# Side-chain swaps in an antibody Fv against a phage virion protein

The target, a virion structural protein from an unclassified Caudoviricetes phage, offers a chemically mixed site. Lysines, an aspartate, a serine and aromatic residues lie close together on its strands, beside a proline and a helical glutamate. A binder has to cover the nonpolar surfaces while finding partners for the polar groups it takes away from water.

Every structure and outcome here is computed rather than measured.

Target sequence: MSETLSVKRYIQASEIDDTLSDYIGRTFIVKRNGITTAVTLDKVKTNKIYLKRMGDRQDGFSLPRAEFGKYYQLAP

Starting Fv: VH: QVQLKESGPGLVAPSQSLSITCTVSGFSLTSYEVHWVRQPPGKGLEWLGVILKSGSAYYNSALMSRLSINRDNSKSQVFLKLNSLQTDDTAIYYCARSGGDDDDYFDYWGQGTLVTVSA VL: DIQMTQSPASLSASVGETVTITCRASENIYGMLAWYQHKQGKSPQLLVYNANTLAEGVPSRFSGSGSGTQFSLKINSLQPEDFGSYYCQHGTYYPATFGGGTKLEIK

Predicted structure:
């Protein structure tokens, strides 16, 4: 997995959606209004994704899997 | 027969901590998720948080600094702790189950336990 | 956080009537909308999930509809046991949030 993703570009979460459970524990990023936010993938469900903000185990949230695939990228 | 049952202190003083136990039967905590929901008197339902089947917990951001959810799988128990109580924390507290891989909707609920926060 | 606006806040109807309760989300909730009945002195009971799927054991006179940000619960041929409060809830994002509730009074 890591060797496939070692190229300089960021991998969009939608590109790995069918294997997304293999990335639990990995860091993902989203860029919004010039701000890059890093999260850890905690859980993958059929329609929802569960994320933890980096450095804070209590700062977690969930969102639609389709939305995760559209906006999030696997961090190198 | 899926069941959830809350056990709480009834009456608690302000500034103290609330501890409520949800005892479940008919399912495993490693296969389903348990949520906490409360209803203040005369008001609507408020989601407090969840412990996932993996053991990860997620919290209502408005309460996150005061709230923790833990479990003991071998005893089929989920624990809610809410610190620094205020009178507006008075409510009926429920635990409720949701599906492990399905969306968060609550198919079984406990009976609820009233907690009154009063001097 | 997603705001869930439920209307009406209270409703009176006679047995045999059809009533509709609405729920509006402040943003798209991707159809992850549930309806609960909450009778005084009892715990909430799931009626509908995923906007339009009837929960097991719920009478077919209940139905849900909607998508995006607009959802409805319809109760056909209202029965005396249907009085109580009704809540919509989204599970799309955390925190999961409930509508403010609709109190259904018979007659």
């Amino acid at each position: 997995m890591s060797e496939t993703l070692s190229v300089k570009r960021y991998i969009q979460a939608s590109e790995i959606d069918d294997t997304l459970s293999d990335y639990i524990g990995r860091t993902f990023i989203v860029k919004r209004n010039g701000i890059t936010t890093a999260v850890t993938l905690d859980k993958v469900k059929t329609n929802k994704i569960y994320l933890k903000r980096m450095g804070d185990r209590q700062d977690g949230f969930s969102l639609p899997r389709a939305e995760f695939g559209k906006y999030y990228q696997l961090a190198p | 027969q899926v069941q959830l049952k809350e056990s709480g202190p009834g009456l608690v003083a302000p500034s103290q901590s609330l501890s409520i136990t949800c005892t479940v039967s008919g399912f495993s905590l490693t296969s389903y998720e348990v949520h906490w929901v409360r209803q203040p008197p005369g008001k609507g339902l408020e989601w407090l948080g969840v412990i996932l089947k993996s053991g990860s917990a997620y919290y209502n951001s408005a309460l996150m600094s005061r709230l923790s959810i833990n479990r003991d799988n071998s005893k089929s128990q989920v624990f809610l702790k809410l610190n620094s109580l205020q009178t507006d924390d008075t409510a009926i507290y429920y635990c409720a189950r949701s599906g492990g891989d399905d969306d968060d909707y609550f198919d079984y609920w406990g009976q609820g336990t009233l907690v009154t926060v009063s001097a | 956080d997603i705001q869930m606006t439920q209307s009406p806040a209270s409703l009176s109807a006679s047995v045999g009537e059809t009533v509709t309760i609405t729920c509006r989300a402040s943003e798209n909730i991707y159809g992850m909308l549930a309806w609960y009945q909450h009778k005084q002195g009892k715990s909430p009971q799931l009626l509908v999930y995923n906007a339009n799927t009837l929960a097991e054991g719920v009478p077919s006179r209940f139905s849900g509809s909607g998508s995006g940000t607009q959802f409805s619960l319809k109760i056909n041929s209202l029965q005396p046991e249907d009085f109580g409060s009704y809540y919509c809830q989204h599970g799309t994002y955390y925190p999961a949030t409930f509508g403010g509730g609709t109190k259904l009074e018979i007659k």

Numbering is sequential along each chain and follows no antibody scheme. Binder residues are labelled heavy or light. Each round applies swaps to the template, meaning the best design so far.

## Round 1: heavy D101H/D102Y

Our model suggests that heavy D101H/D102Y greatly hinders recognition of the target. In the template, both CDR-H3 aspartates only graze the region around target K45. The variant cannot be placed reliably, and those faint contacts do not explain so large a loss. The starting design remains the template.

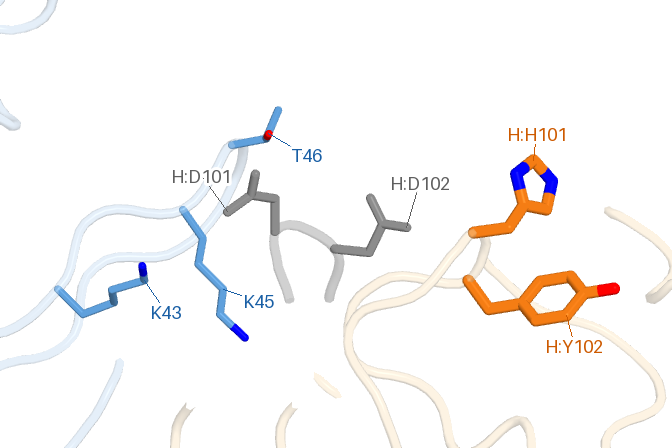
Heavy D101H/D102Y is laid onto the template's pose near target K43, K45 and T46, with old side chains gray, new ones orange and target residues blue. Here and below, any dashes link polar atoms that lie close in one sampled model; the text counts only contacts that most of the models share.

## Round 2: light G91A/T92S/Y93S

Following light G91A/T92S/Y93S, predicted binding is reduced. Light A91 keeps the backbone hydrogen bond to target K48, but both new serines lose the packing against target P64. Light S93 also lacks the tyrosine's contact with target L63 and its hydrogen bond to target E67. Thinner cover over this patch probably outweighs new contacts from heavy D102 to target T46 and N47. The template stands.

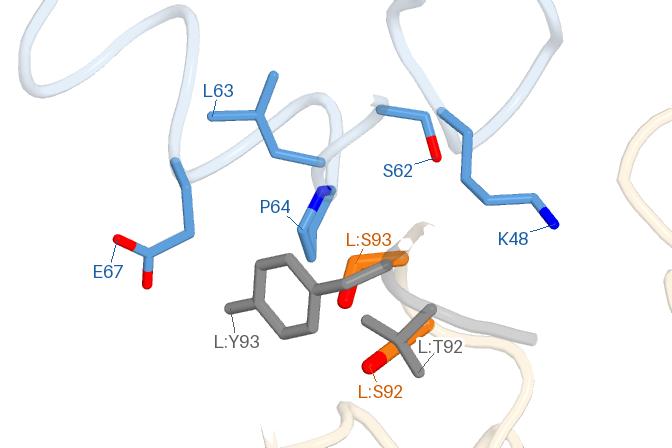
Light T92S/Y93S is shown with target K48, S62, L63, P64 and E67.

## Round 3: heavy D101A and light T92S/Y94T

Heavy D101A with light T92S/Y94T is predicted to enhance affinity greatly, and this variant becomes the template. Light Y94 lay against target Y50 and S62, with a backbone hydrogen bond to the latter. The threonine instead rests on target F61 and hydrogen-bonds to both the backbone and side chain of target S62. A small hydroxyl-bearing residue plausibly lets CDR-L3 pair more closely with this strand.

Heavy A101 and light S92 make only marginal contact. Nearby, heavy D104 gains packing against target K48, while light Y93 lets go of target E67. The threonine offers the clearest explanation, but no variant isolates it.

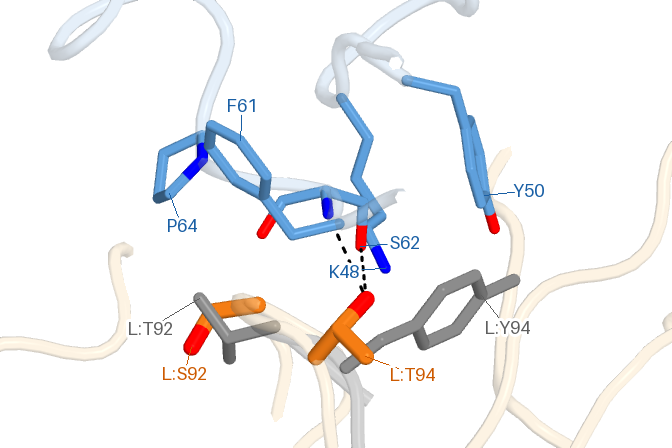
Light T92S/Y94T is shown with target K48, Y50, F61, S62 and P64.

## Round 4: heavy Y59A/D103E and light S92D

The variant with heavy Y59A/D103E and light S92D is compared with the template, and its predicted binding is far worse. All three original residues merely brush the target, and no dependable pose emerges, so the contacts leave the loss unexplained. One possibility is that a carboxylate at light 92 sits poorly beside nonpolar target L63 and P64. None of the swaps is kept.

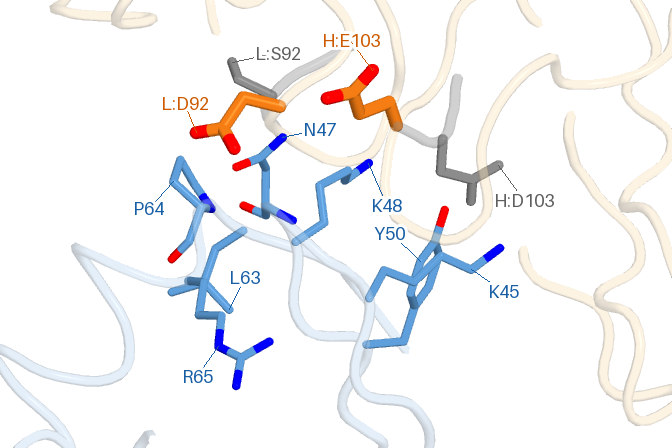
Light S92D and heavy D103E are laid onto the template's pose near target K45, K48, L63 and P64.

## Round 5: heavy Y58Q and light Y93L

Grafting heavy Y58Q and light Y93L onto the template sharply loosens its modelled grip. Heavy Y58 hydrogen-bonds to target D42 and nestles among target Y50, K52, G60 and F61, while light Y93 covers target L63 and P64. The variant has no trustworthy pose. Losing the broad rings is a likely cause, though their shares cannot be separated. The template is unchanged.

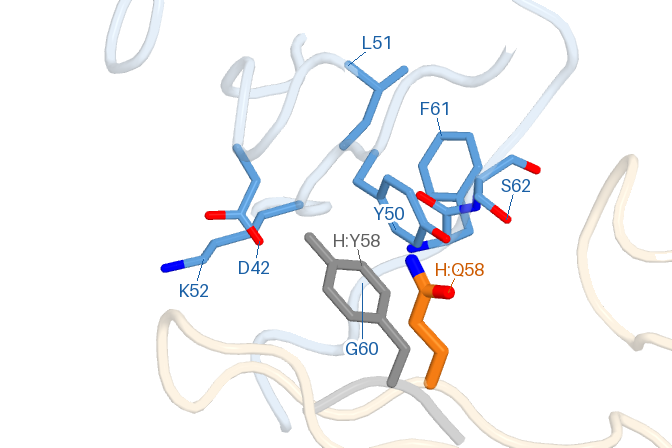
Heavy Y58Q is shown with target D42, Y50, K52, G60 and F61.

## Round 6: heavy L52W and light G91Q

If heavy L52W and light G91Q are applied, binding is expected to go down. Heavy L52 lies against target K43 and Y50, whereas the tryptophan contacts target Y50 and G60 and bonds to the glycine's backbone. Heavy S56 and A57 lose their hydrogen bonds to target D42 and K52, and heavy E33 shifts its salt bridge from target K45 to K43. Light Q91 keeps the backbone bond to target K48. The bulky indole may be displacing CDR-H2. Both swaps are dropped.

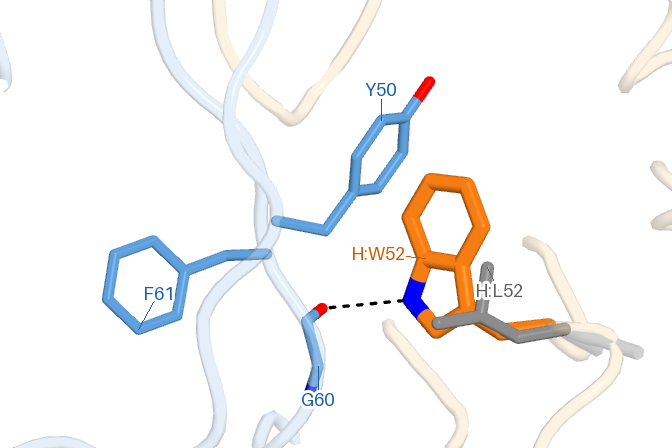
Heavy L52W is shown with target Y50, G60 and F61, with the old binder laid onto the new pose.

## Round 7: heavy Y59H and light T94L

Our model suggests that heavy Y59H with light T94L strongly hinders recognition. The histidine sits more snugly against target Q58 than the tyrosine did. The leucine trades target F61 for Y50 and retains only a backbone hydrogen bond from the network around target S62. Its extra bulk and missing hydroxyl are plausible causes. The template stays.

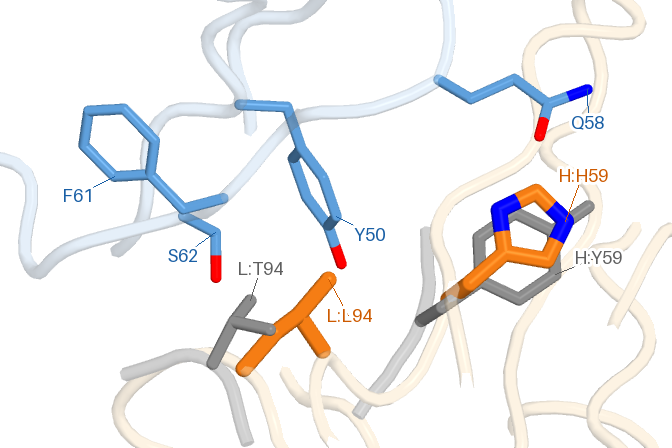
Light T94L and heavy Y59H are shown with target Y50, Q58, F61 and S62.

## Round 8: heavy Y58F and light S92T/T94Y

Following heavy Y58F and light S92T/T94Y, computed binding is greatly reduced, and the pose is uncertain. The light swaps restore the starting CDR-L3, while phenylalanine lacks the hydroxyl that heavy Y58 offers target D42. Polar pairing probably suffers at target D42, S62 or both. The variant is set aside.

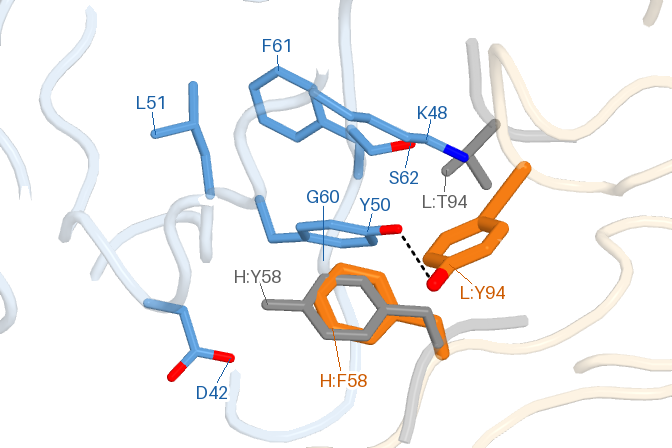
Heavy Y58F and light T94Y are shown with target D42, Y50, F61 and S62.

## Round 9: heavy S56Y and light G91Y

Heavy S56Y with light G91Y is predicted to roughly preserve affinity. Heavy Y56 gives up the serine's hydrogen bond to target D42, leaning on target K52 and bonding to the backbone of target R57. Heavy S54 picks up target D42, while heavy A57 and Y58 lose contacts with target K52. Light Y91 keeps the backbone bond to target K48 despite its size. Gains and losses appear to cancel, and the template is retained.

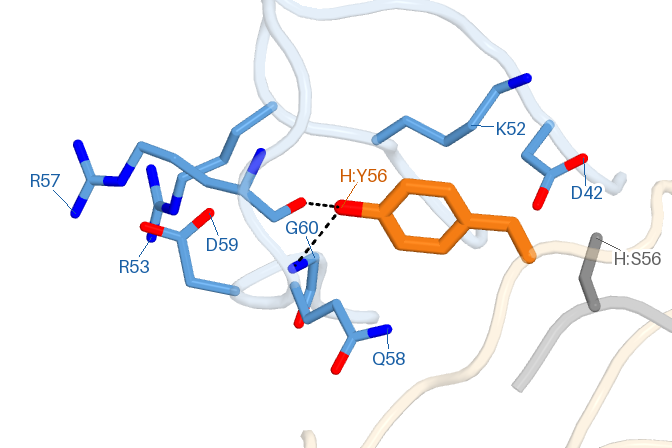
Heavy S56Y is shown with target D42, K52 and R57.

## Round 10: heavy L52D and light Y30A

Set against the template, the variant with heavy L52D and light Y30A has far worse predicted binding and no reliable placement. Aspartate puts a charge where leucine gave nonpolar cover to target K43 and Y50. Alanine removes a ring that spans target P64, A66 and E67 and hydrogen-bonds to that glutamate. Either loss could be responsible, and neither swap is kept.

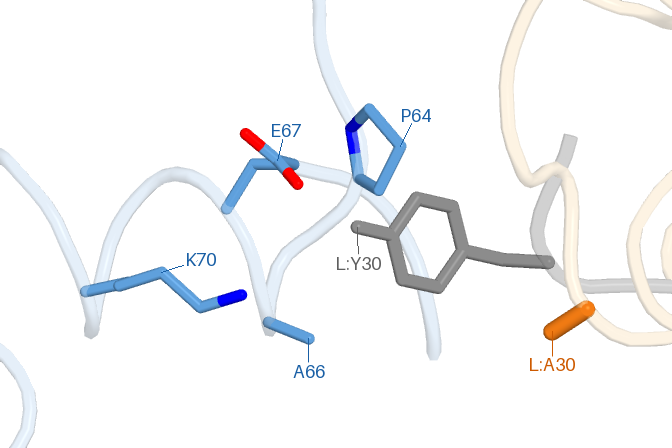
Light Y30A is laid onto the template's pose near target P64, A66 and E67.

## Round 11: heavy D102F/D103N and light T94D

Grafting heavy D102F/D103N and light T94D onto the template greatly weakens its predicted hold, and the Fv adopts a different pose. Heavy 102 leaves target N47 for a patch including target T37, V39 and F61, and heavy 103 moves from near target K45 to T36. Light D94 abandons target S62 for salt bridges with target R53 and R57. These attractive-looking contacts apparently cannot replace the original arrangement. The template stands.

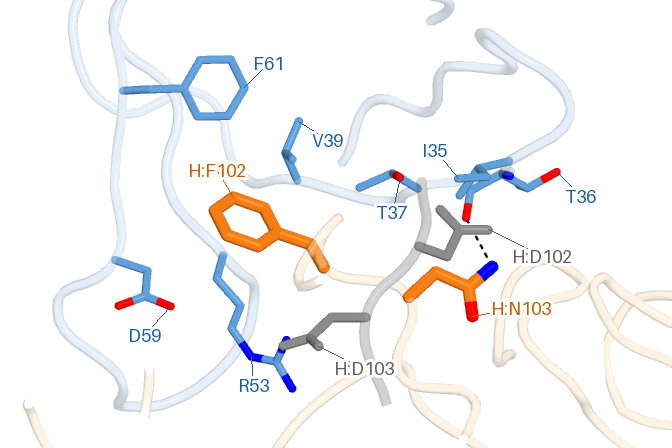
Heavy D102F/D103N is shown with target T36, T37, V39, R53 and F61, with the old binder laid onto the new pose.

## Round 12: heavy L52M/S56V/Y58S

If heavy L52M/S56V/Y58S is applied, binding is expected to fall steeply. Methionine keeps target Y50 but exchanges target K43 for G60. Valine touches target K52 and loses the hydrogen bond to target D42. At heavy 58, broad packing and the link to target D42 give way to a bond to the backbone of target G60. CDR-H2 probably loses too much of both kinds of contact, and the swaps are discarded.

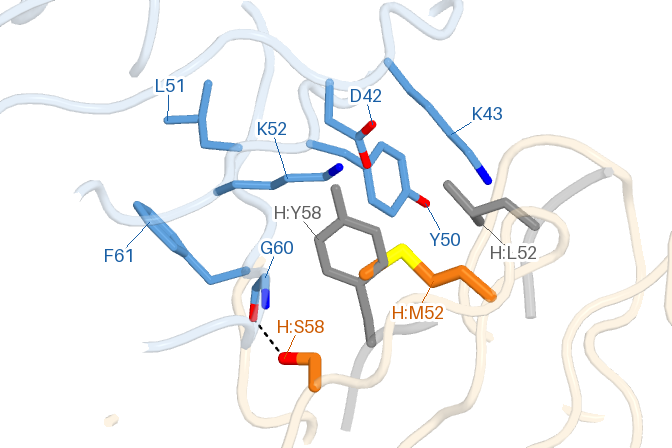
Heavy L52M/Y58S is shown with target D42, K43, Y50, K52 and G60.

## Round 13: heavy Y58W/D104G and light Y30V

Our model suggests that heavy Y58W/D104G with light Y30V severely impairs recognition. Of the tyrosine's partners, heavy W58 retains only target G60, so a larger ring does not ensure more contact. Glycine removes the salt bridge from heavy D104 to target K48 and its hydrogen bond to target Y50. Light V30 still meets target P64 but falls short of A66 and E67. The damage is probably shared, and the template remains.

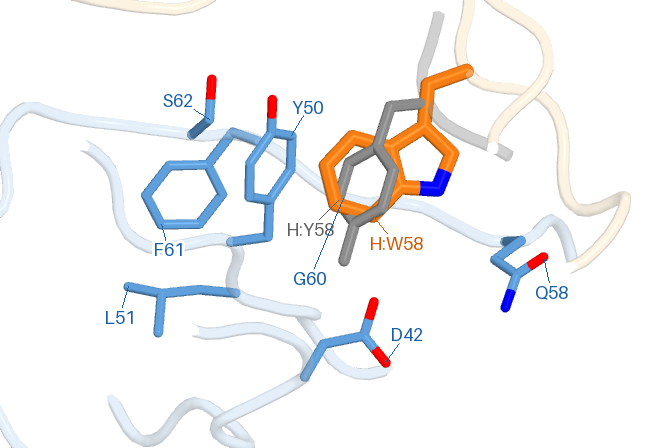
Heavy Y58W is shown with target D42, Y50, G60 and F61.

## Round 14: heavy Y58I and light T94F

Following heavy Y58I and light T94F, modelled binding is much reduced. Isoleucine keeps target G60 and F61 but loses D42, Y50 and K52, and the neighbouring hydrogen bonds from heavy S56 and A57 disappear. Light F94 behaves like the starting tyrosine, lying against target Y50 and S62 with only a backbone hydrogen bond. Nonpolar replacements seem ill suited to these partly polar spots. Both are dropped.

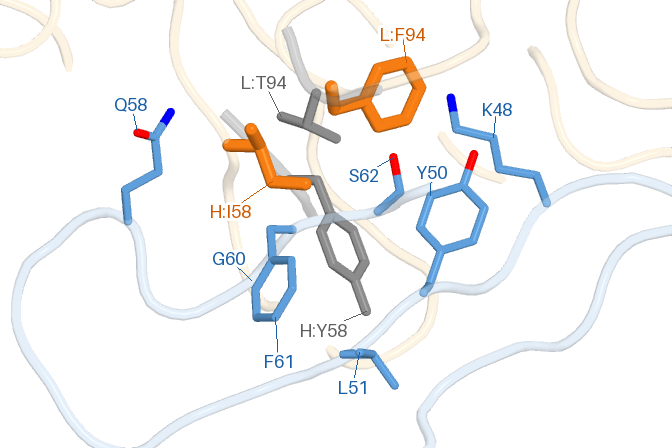
Heavy Y58I and light T94F are shown with target Y50, G60, F61 and S62.

## Round 15: heavy A57V/D103N

Heavy A57V/D103N is predicted to enhance affinity over the template and is carried forward. Valine keeps the backbone hydrogen bond to target K52, and asparagine, like the aspartate, only skims the target. The gains appear nearby, where the backbone of heavy G100 bonds to target K45, and heavy A101 and D102 pair backbone to backbone with target T46 and N47. CDR-H3 may be better seated, although neither swap can be credited alone.

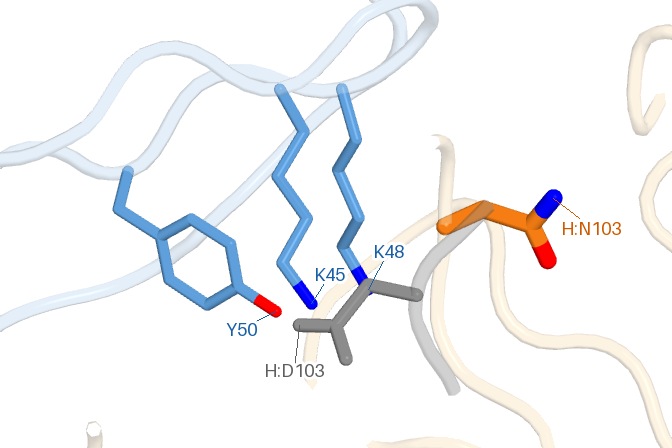
Heavy D103N is shown with target K45, K48 and Y50.

## Heavy A57V/D101A/D103N and light T92S/Y94T

The best design combines the swaps of rounds 3 and 15. It is predicted to bind far better than the starting Fv, and its interface is modelled with confidence.

Final Fv: VH: QVQLKESGPGLVAPSQSLSITCTVSGFSLTSYEVHWVRQPPGKGLEWLGVILKSGSVYYNSALMSRLSINRDNSKSQVFLKLNSLQTDDTAIYYCARSGGADNDYFDYWGQGTLVTVSA VL: DIQMTQSPASLSASVGETVTITCRASENIYGMLAWYQHKQGKSPQLLVYNANTLAEGVPSRFSGSGSGTQFSLKINSLQPEDFGSYYCQHGSYTPATFGGGTKLEIK

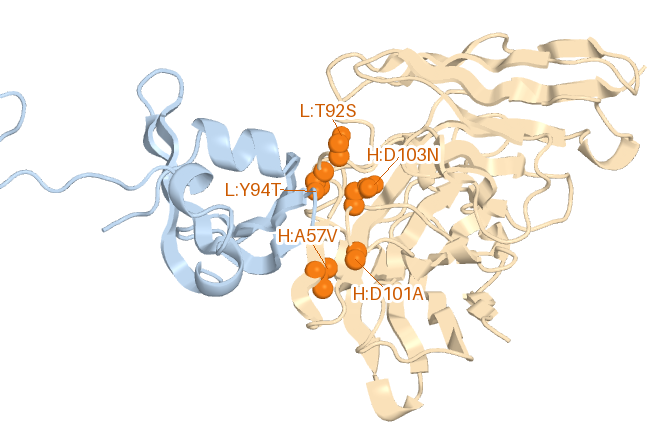
The whole final complex is shown with the target pale blue, the binder pale orange and side chains that differ from the start as orange spheres.

## What this target wants

The predictions favor tyrosine at heavy 58, combining a hydrogen bond to target D42 with packing around target Y50 and F61, and a medium-sized nonpolar leucine at heavy 52. At light 94 they favor threonine, small and able to bond with target S62. Tyrosines at light 30 and 93 cover the patch around target P64. Acidic heavy E33 and D104 pair with the target's K45 and K48 region, while the CDR-H3 backbone follows target T46 and N47. Light 91 works through its backbone, which keeps its bond with every side chain tried.

The predictions disfavor replacing heavy Y58, shrinking light Y30 or Y93, removing heavy D104, and putting bulky or acidic residues at heavy 52 or light 94. Aromatics at heavy 102 also appear only in variants predicted to bind much worse. Because every round combines swaps, these preferences are inferences, best supported at heavy 58 and light 94, where several variants agree.